A binder at this site has to cover oily helical surface while accommodating the acidic and basic side chains scattered across it, which are costly to bury without a partner. The target is a bacteriocin immunity protein from Desulfurococcus, and the binder is a nanobody. All structures and binding effects here are predicted by computation, and none has been measured.

Target sequence: MSNILKMKQEIVRLIDESSEQAYKIAFYSNPDVSRILERLIAEWERNNQKGIPLDYATEEEVEVMYNIAVKISKTPPQALMSTYLSGIMPSSSGEKKKR

Starting nanobody: QVQLVESGGGMVQPGGSLRLSCAASGFTSNYGTASWVRRAPGKGPEWVSVINLLGPKSSYADSVEGRFTISRDNAKNTLYLQMNSLKPEDTALYYCARQQLEGDEVRIYWGQGTQVTVSS

Modelled complex:
């Protein structure tokens, strides 16, 4: 129980409280994270936005998100930027698209 | 059909304020990652801010911290960027971006951009 709470706190610290916006983009673009977050936000909205979306996560969902957040936090920000900005912006051209 | 339309750009003097809007339509969920990216002349793109989805407090790129505020109205499916205390170095084309899960992949959609010019 306290281990899950510490994991939730660490996800928020590593992602939402980081000034490095690449960490947020990488985390939110992860398909497993995106799937979980869509469910959490919907449930949070149904509960009149009580608490934060992360409060509605199961232990399994928290563990999945925590592992991804930690991996991202250990990745150089420049590598993350290159992945998510290469060839997607309207004024960007000639760059190969990667997913 | 998915669409993002930015508005609110323009010319202002240093110290001025602007509010950018990004209206989204055609997305399968009103809840998704949304962000502002800017591209200044002669510089690479910079993620200015990404809407926080986990907790209550927004964070920003160091270059705009304390001056810009990102927000979203989920009922209107509209993202905002309030820009205060504008500086010449904030001159850029500002894009909104939104991510949507489609099957097993996340796709990022971009608007066409709105120009912000800060000069005397």
């Amino acid at each position: 129980m306290s281990n899950i709470l510490k994991m939730k706190q660490e996800i928020v610290r590593l992602i939402d409280e980081s000034s490095e916006q690449a960490y947020k983009i990488a985390f939110y673009s992860n398909p497993d994270v995106s799937r979980i977050l869509e469910r959490l936000i919907a449930e949070w909205e149904r509960n009149n936005q009580k608490g934060i979306p992360l409060d509605y996560a199961t232990e399994e969902e928290v563990e999945v998100m925590y592992n991804i957040a930690v991996k991202i936090s250990k990745t150089p920000p420049q590598a993350l930027m290159s992945t998510y900005l290469s060839g997607i912006m309207p004024s960007s051209s000639g760059e190969k698209k990667k997913r | 059909q998915v669409q993002l339309v930015e508005s609110g750009g323009g010319m202002v003097q240093p110290g001025g304020s602007l509010r950018l809007s990004c209206a989204a339509s055609g997305f399968t969920s009103n809840y998704g990652t949304a962000s502002w990216v800017r591209r200044a002349p002669g510089k690479g793109p910079e993620w200015v801010s990404v809407i926080n989805l986990l907790g209550p407090k927004s964070s920003y790129a160091d270059s705009v911290e304390g001056r810009f505020t990102i927000s979203r109205d989920n009922a209107k499916n509209t993202l905002y960027l309030q820009m205060n205390s504008l500086k010449p170095e904030d001159t850029a084309l500002y894009y909104c971006a939104r991510q949507q899960l489609e099957g097993d992949e996340v796709r990022i959609y971009w608007g066409q951009g709105t120009q912000v010019t800060v000069s005397s």

Numbering runs sequentially along each chain, not by an antibody scheme. Swaps are always in the binder, and each mutant is built from and compared with the working design, the best so far, which is initially the starting nanobody.

The first mutant pairs Leu101Glu with Val106Gln in CDR3. Leu101 lies against the target's Pro31, Ser34, Arg35 and Glu38, and Val106 against its Ser29 and Pro31. The modelled interface deteriorates sharply. The binder can no longer be placed reliably, so there are no new contacts to read. Repulsion from target Glu38 and the loss of two nonpolar side chains are both plausible causes.

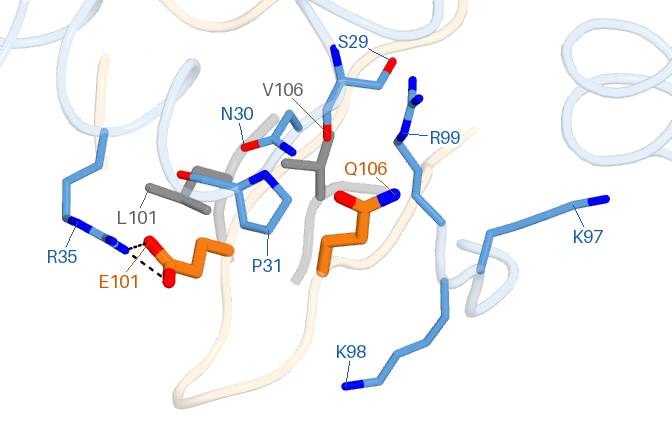
Leu101Glu and Val106Gln near target Ser29, Pro31 and Arg35, with old side chains gray, new ones orange and target residues blue. Here and below, any dashes link polar atoms that lie close in one sampled model; only those that persist from model to model count as bonds in the text.

Glu102Pro changes a CDR3 residue that has no stable contact with the target. The modelled interface is essentially unchanged, and the swap is not kept. Proline finds no partner either, and the neighboring Leu101 slips off target Pro31 and Arg35 at no evident cost.

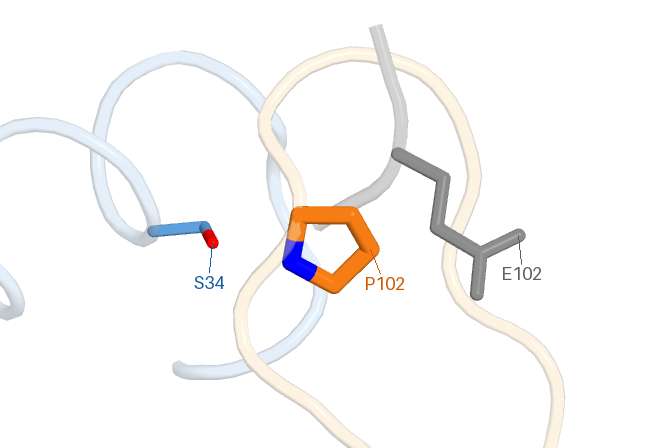
Glu102Pro beside target Ser34.

The next mutant combines Thr33Leu, Asn52Thr and Glu102Pro. Thr33 in CDR1 rests on target Tyr28, while Asn52 in CDR2 hydrogen-bonds to target Lys24 and the Asp16 backbone. Here the modelled interface deteriorates. Leu33 shifts to target Ile25, Pro102 only grazes the target, and Thr52 touches Asp16 and Lys24 without bonding to them. The binder's Val50 also loses its backbone bonds, so a disturbed CDR2 network may be responsible, though no single swap can be blamed.

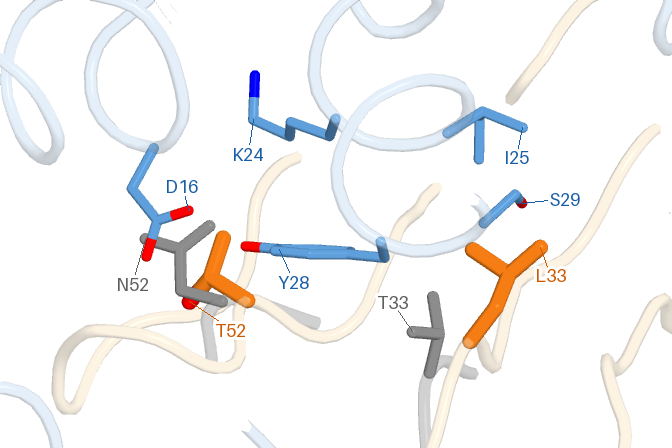
Asn52Thr and Thr33Leu with target Asp16, Lys24, Ile25 and Tyr28.

Thr33Leu now comes with Ala34Ser and Leu53Gly. Ala34 has no lasting contact, whereas Leu53 in CDR2 sits among the target's Tyr28, Leu37 and Ile41 and bonds to Tyr28 through its backbone. The result is a poorer modelled interface. Leu33 stays on Tyr28 and Ser34 remains unengaged, but Gly53 hardly reaches the patch. Removing the side chain that covered this hydrophobic surface is the likeliest cause.

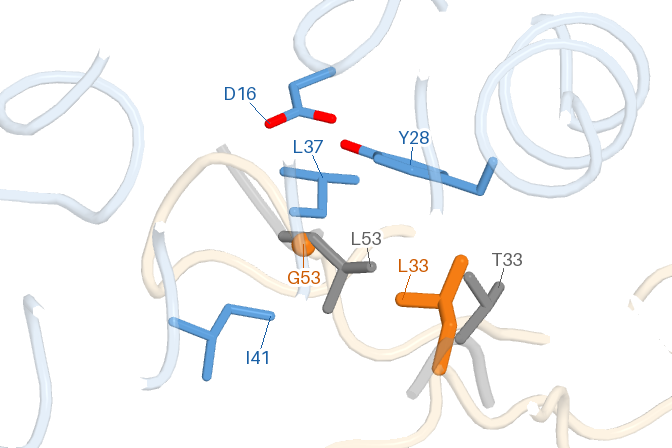
Leu53Gly and Thr33Leu with target Tyr28, Leu37 and Ile41.

Leu101Arg and Arg107Leu move a positive charge within CDR3. Leu101 faces the target's Pro31, Ser34, Arg35 and Glu38, and Arg107 touches Arg99 at the end of the target's tail. The modelled interface holds level, leaving the working design as it is. Arg101 forms a salt bridge with target Glu38, and Leu107 meets target Lys97. The bridge from binder Asp104 to target Arg35 disappears, perhaps cancelling the gain.

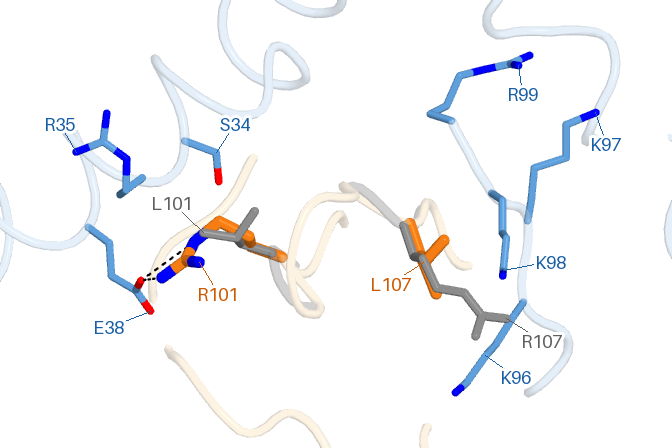
Leu101Arg and Arg107Leu with target Arg35, Glu38, Lys97 and Arg99.

Ile51Phe and Asp104Tyr introduce two aromatic rings. Ile51 only brushes target Tyr28, and Asp104 makes the salt bridge to target Arg35. There is no appreciable change in the modelled interface. Phe51 skims Tyr28 and Tyr104 skims target Pro31, suggesting that neither ring adds much and that the bridge is dispensable.

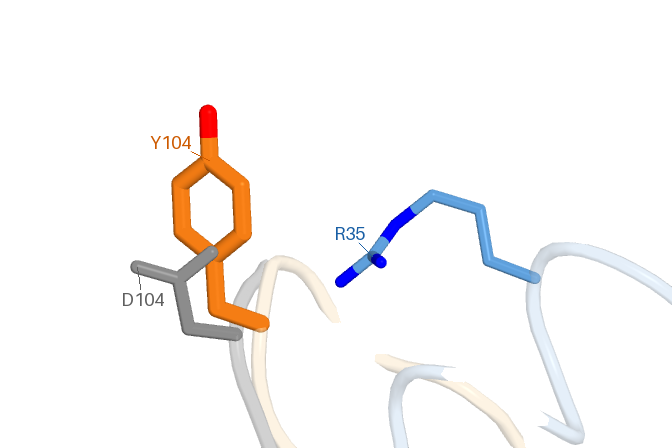
Asp104Tyr beside target Arg35.

Another mutant carries Val50Gln and Ile108Leu. Val50 nestles against target Lys24, Ile25 and Tyr28, with backbone bonds to Gln21 and Lys24, and Ile108 in CDR3 touches target Ile88. The modelled interface deteriorates. Leu108 reaches target Tyr84, Gly87 and Ile88, but Gln50 makes only glancing contact, and the framework's Trp47 loses target Met81 and Leu85. A longer, polar side chain may fit poorly where valine sat.

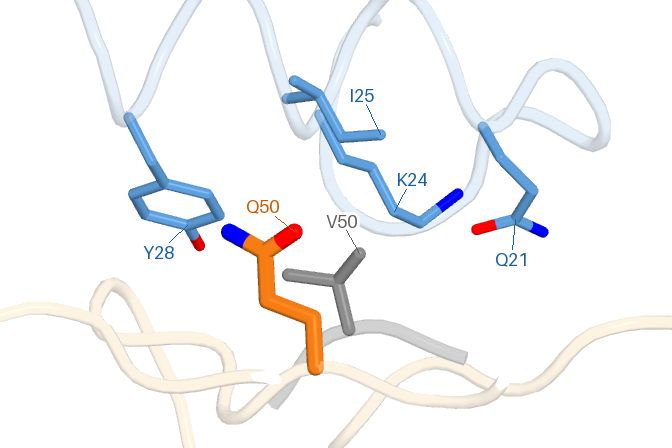
Val50Gln with target Gln21, Lys24, Ile25 and Tyr28.

Leu53Trp, Ser59Gln and Glu105Thr come together. Leu53 covers its hydrophobic patch, Ser59 in CDR2 bonds to target Lys24 and the backbones of Asp16 and Ser18, and Glu105 in CDR3 scarcely meets the target. A large deterioration of the modelled interface follows. No dependable pose emerges, so crowding by the indole or the longer glutamine is only a guess.

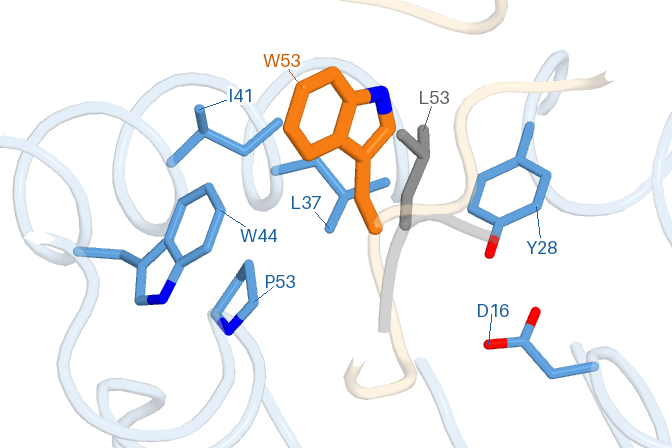
Leu53Trp with target Tyr28, Leu37, Ile41 and Trp44.

Leu53Met and Leu101Thr replace the leucine on target Tyr28, Leu37 and Ile41 and the one beside target Ser34 and Glu38. With this pair, the modelled interface worsens. Met53 preserves leucine's contacts, while Thr101 is left with a hydrogen bond to Ser34, and the binder's Val50 and Asn52 lose their bonds to target Lys24. Reduced CDR3 coverage or a shifted CDR2 could explain the result.

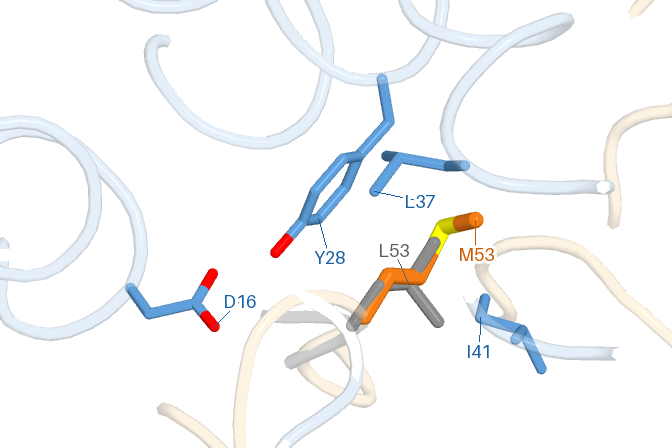
Leu53Met with target Tyr28, Leu37 and Ile41.

Leu53Gly and Ile108Leu return alongside Gly55Pro. Leu53 and Ile108 lie on the target's Tyr28 patch and Ile88 respectively, and the backbone of Gly55 bonds to target Asp16. The modelled interface deteriorates. Gly53 largely vacates the patch, Leu108 touches target Gly87 and Ile88, and Pro55 trades the Asp16 bond for contact with target Ile52. Proline has no backbone NH to donate, which probably compounds the loss of leucine.

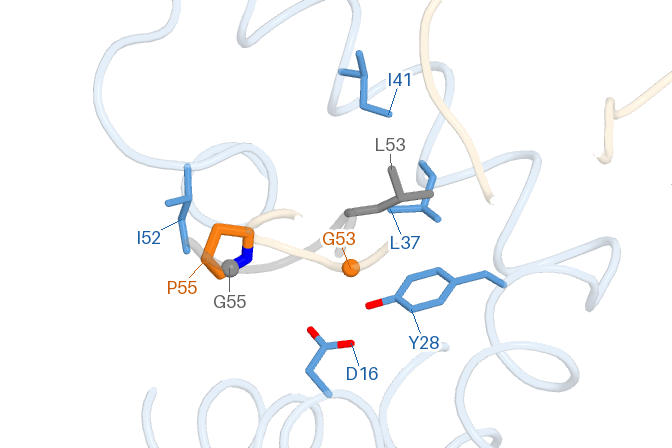
Leu53Gly and Gly55Pro with target Asp16, Tyr28 and Ile52.

Next are Leu54Tyr, Ser59Asn and Ile108Gln. The binder's Leu54 touches target Asp16 and Phe27, Ser59 bonds to target Asp16, Ser18 and Lys24, and Ile108 rests on target Ile88. Together they degrade the modelled interface. Each finds a hydrogen bond on the target: Tyr54 with Tyr28, Asn59 with Ser18 and Lys24, and Gln108 with Tyr84. Positions 54 and 59 both let go of Asp16, however, and the new bonds may not repay that loss.

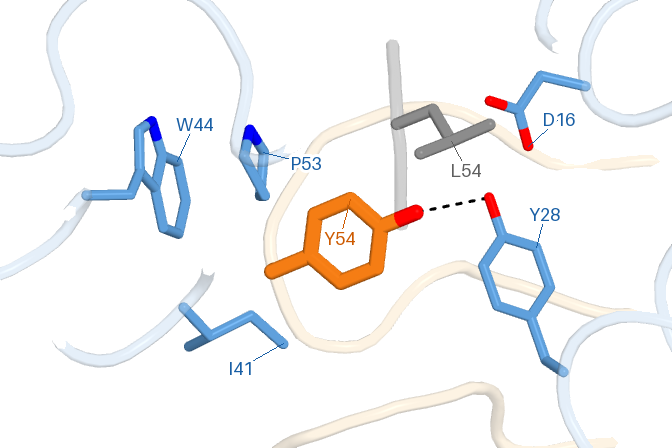
Leu54Tyr with target Asp16, Tyr28, Ile41 and Trp44, the old binder overlaid on the new pose.

Thr33Leu is paired with Gln99Asn. Thr33 touches target Tyr28, and Gln99 in CDR3 hydrogen-bonds to target Ser29. The modelled interface stays about the same, and the pair is set aside. Leu33 spans target Ile25 and Tyr28, and the shorter Asn99 bonds to the Tyr28 backbone, apparently an even exchange.

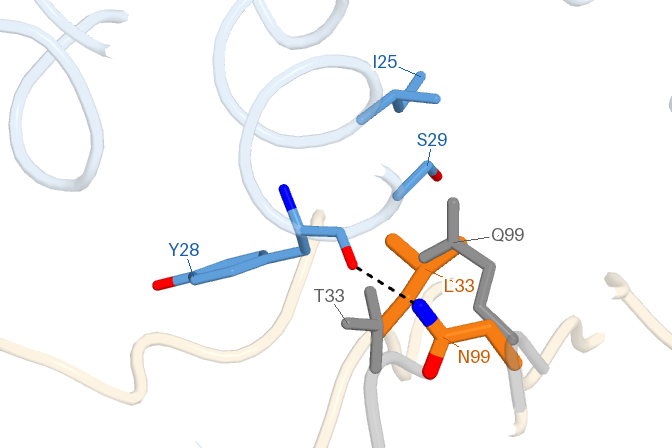
Gln99Asn and Thr33Leu with target Ile25, Tyr28 and Ser29.

Tyr31Phe, Gly55Asp and Val106Leu alter all three CDRs. On the target, Tyr31 meets Ile41 and Glu45, Gly55 bonds to Asp16, and Val106 meets Ser29 and Pro31. The modelled interface neither gains nor loses much. Phe31 lies on target Glu38 and Ile41, Asp55 keeps the backbone bond and adds target Ile52, and Leu106 nearly disengages. Small gains and losses seem to balance.

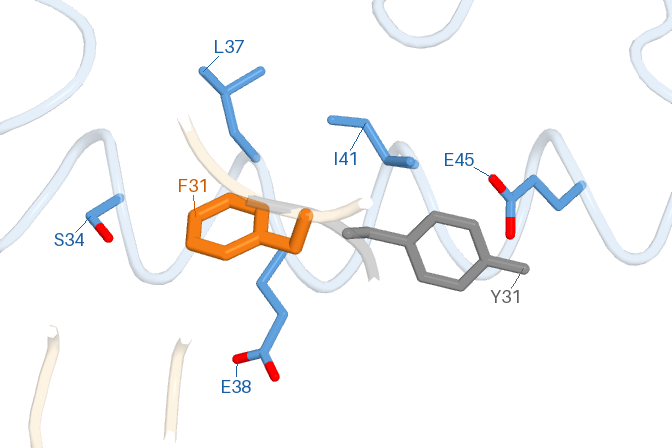
Tyr31Phe with target Glu38, Ile41 and Glu45.

Still on the starting sequence, Gly55Thr, Gln99Asn and Leu101Arg replace the residues that contact target Asp16, Ser29 and the Pro31 to Glu38 stretch, respectively. The modelled interface improves, and all three enter the working design. Thr55 keeps the backbone bond to Asp16, adds a side-chain bond to it and touches target Val12. Asn99 bonds to the backbone of target Tyr28, and Arg101 bridges to Glu38. Those two swaps appeared earlier in neutral mutants, which points toward Thr55 without isolating it.

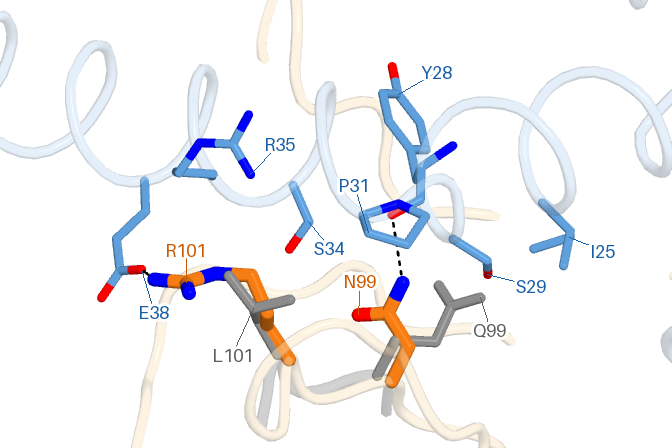
Leu101Arg and Gln99Asn with target Tyr28, Ser29, Ser34, Arg35 and Glu38.

Tyr31Arg and Arg107Leu are made on this new background, where Tyr31 lies along target Glu38, Ile41 and Ala42 and Arg107 has no settled partner. Again the modelled interface improves, and both swaps are kept. Arg31 retains those contacts and adds a salt bridge to target Glu45, while Leu107 touches target Lys97. Arginine plausibly suits this helix because its long stem covers nonpolar surface as its tip reaches an acid. Removing a positive charge near the target's basic tail may also help.

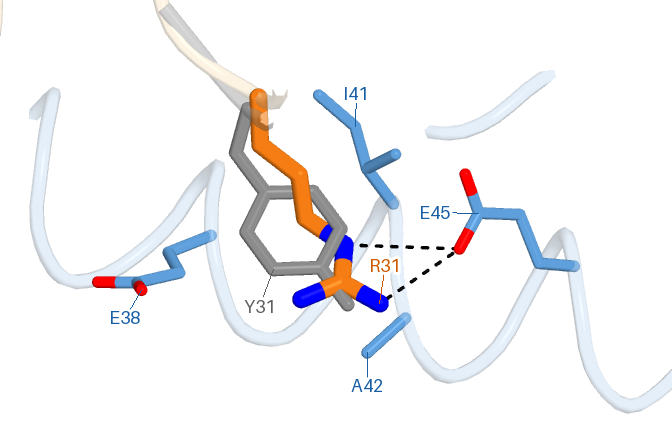
Tyr31Arg with target Glu38, Ile41, Ala42 and Glu45.

Pro56Val changes a CDR2 residue resting on target Trp44 and Ile52. It makes little difference to the modelled interface, so proline stays. Valine touches target Trp44 and Pro53. The binder's Leu54 gains a backbone bond to the target's own Leu54 but loses one to Asp16, which looks like a balanced trade.

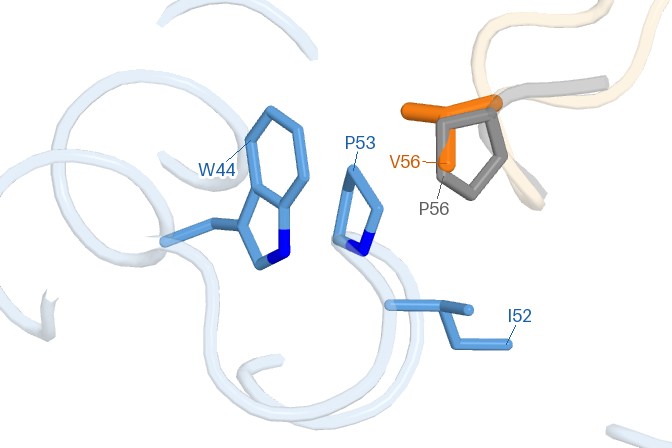
Pro56Val with target Trp44, Ile52 and Pro53.

Thr55Val and Pro56Leu act on the same turn, where Thr55 engages target Val12 and Asp16 and Pro56 meets target Trp44 and Ile52. The modelled interface remains comparable, and neither is adopted. Val55 touches Asp16 and Ile52 without hydrogen bonds, and Leu56 spreads over target Trp44, Ile52 and Pro53. Added nonpolar contact and the backbone bond between the two Leu54 residues may compensate for the lost Asp16 bonds.

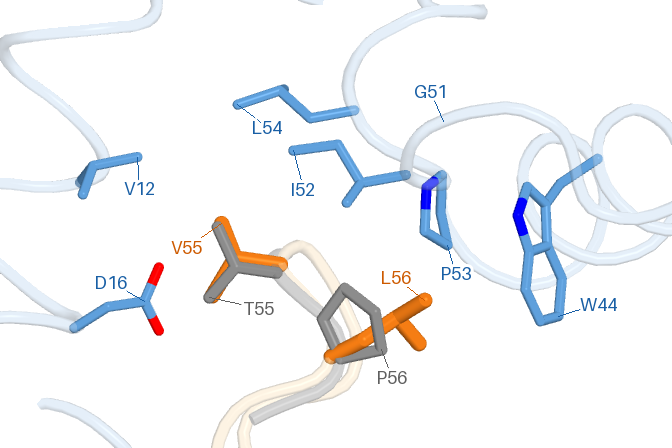
Thr55Val and Pro56Leu with target Asp16, Trp44, Ile52 and Pro53.

Thr55Gly and Leu107Lys replace the threonine on target Val12 and Asp16 and the leucine on target Lys97. This time the modelled interface deteriorates. Gly55 retains only the backbone bond to Asp16, and Lys107 makes no persistent contact. Both the missing side chain and a positive charge near the basic tail could contribute.

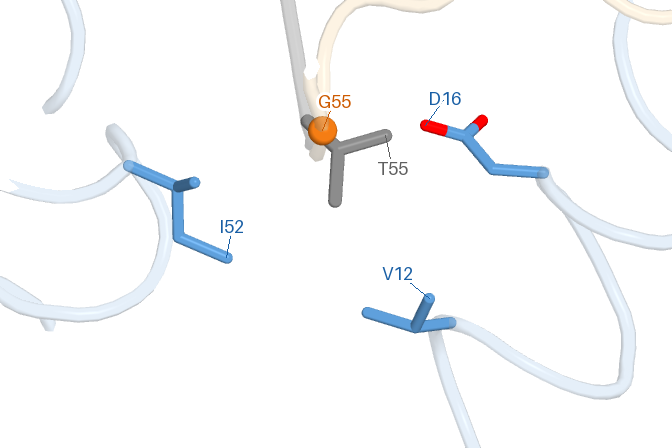
Thr55Gly with target Val12, Asp16 and Ile52.

Asn52Thr is tried alone. In the current working design, Asn52 touches target Asp16 and Lys24 but no longer hydrogen-bonds to either. The swap improves the modelled interface and is carried forward. Thr52 keeps both contacts, bonds to Asp16 and reaches target Tyr28, a mixed environment likely to suit its hydroxyl and methyl groups. The same swap was part of a poorer mutant earlier, when it had different companions and asparagine still had bonds to lose.

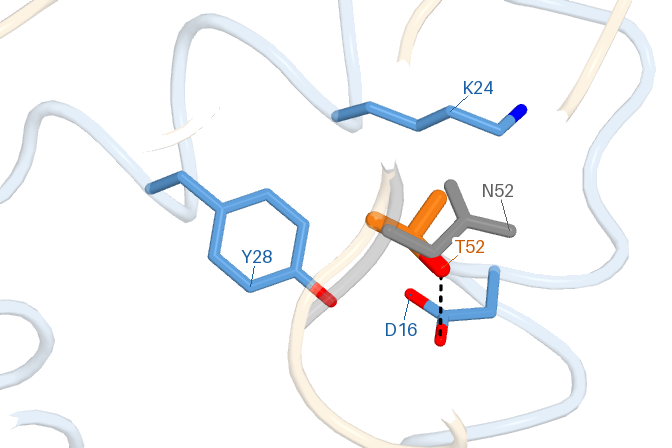
Asn52Thr with target Asp16, Lys24 and Tyr28.

This mutant is the best design overall, carrying Tyr31Arg, Asn52Thr, Gly55Thr, Gln99Asn, Leu101Arg and Arg107Leu. Its modelled interface is greatly improved over the start and is predicted with confidence.

Final nanobody: QVQLVESGGGMVQPGGSLRLSCAASGFTSNRGTASWVRRAPGKGPEWVSVITLLTPKSSYADSVEGRFTISRDNAKNTLYLQMNSLKPEDTALYYCARNQREGDEVLIYWGQGTQVTVSS

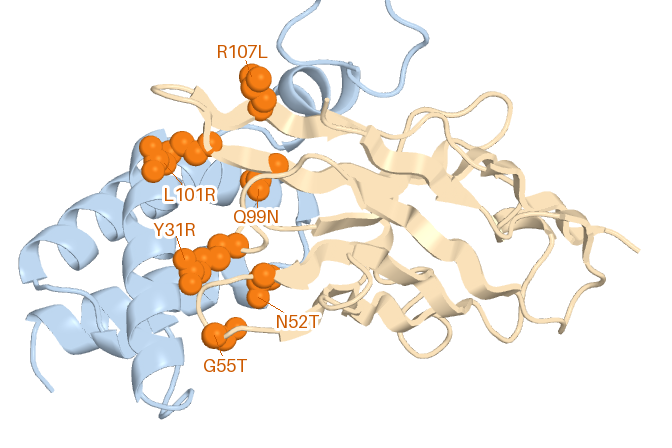
The whole final complex, with the target pale blue, the binder pale orange and side chains that differ from the start as orange spheres.

The predictions favor a binder whose CDR2 fits closely around the target's Asp16, Lys24 and Tyr28. That means compact valine at binder position 50, threonines at 52 and 55 to bond with Asp16, leucines at 53 and 54 for the hydrophobic surface around Tyr28, and serine at 59 to bond with Lys24. Position 56 tolerates several nonpolar side chains. Of the retained swaps, only Asn52Thr is tested alone, so the others are supported as combinations.

Around this center, the favored design places arginines at 31 and 101 opposite target Glu45 and Glu38, an amide at 99 beside the target's Tyr28 backbone, and an uncharged residue at 107, although Leu107 has no steady contact in the final model. The framework's Val37, Pro45, Trp47, Tyr95 and Trp110 cover the nonpolar surface around target Leu85 and Ile88, and remain untested by swaps. The predictions argue against glycine or tryptophan at 53, proline at 55, glutamine at 50, longer side chains at 59 and an acid at 101, with the caution that each was seen only alongside other changes.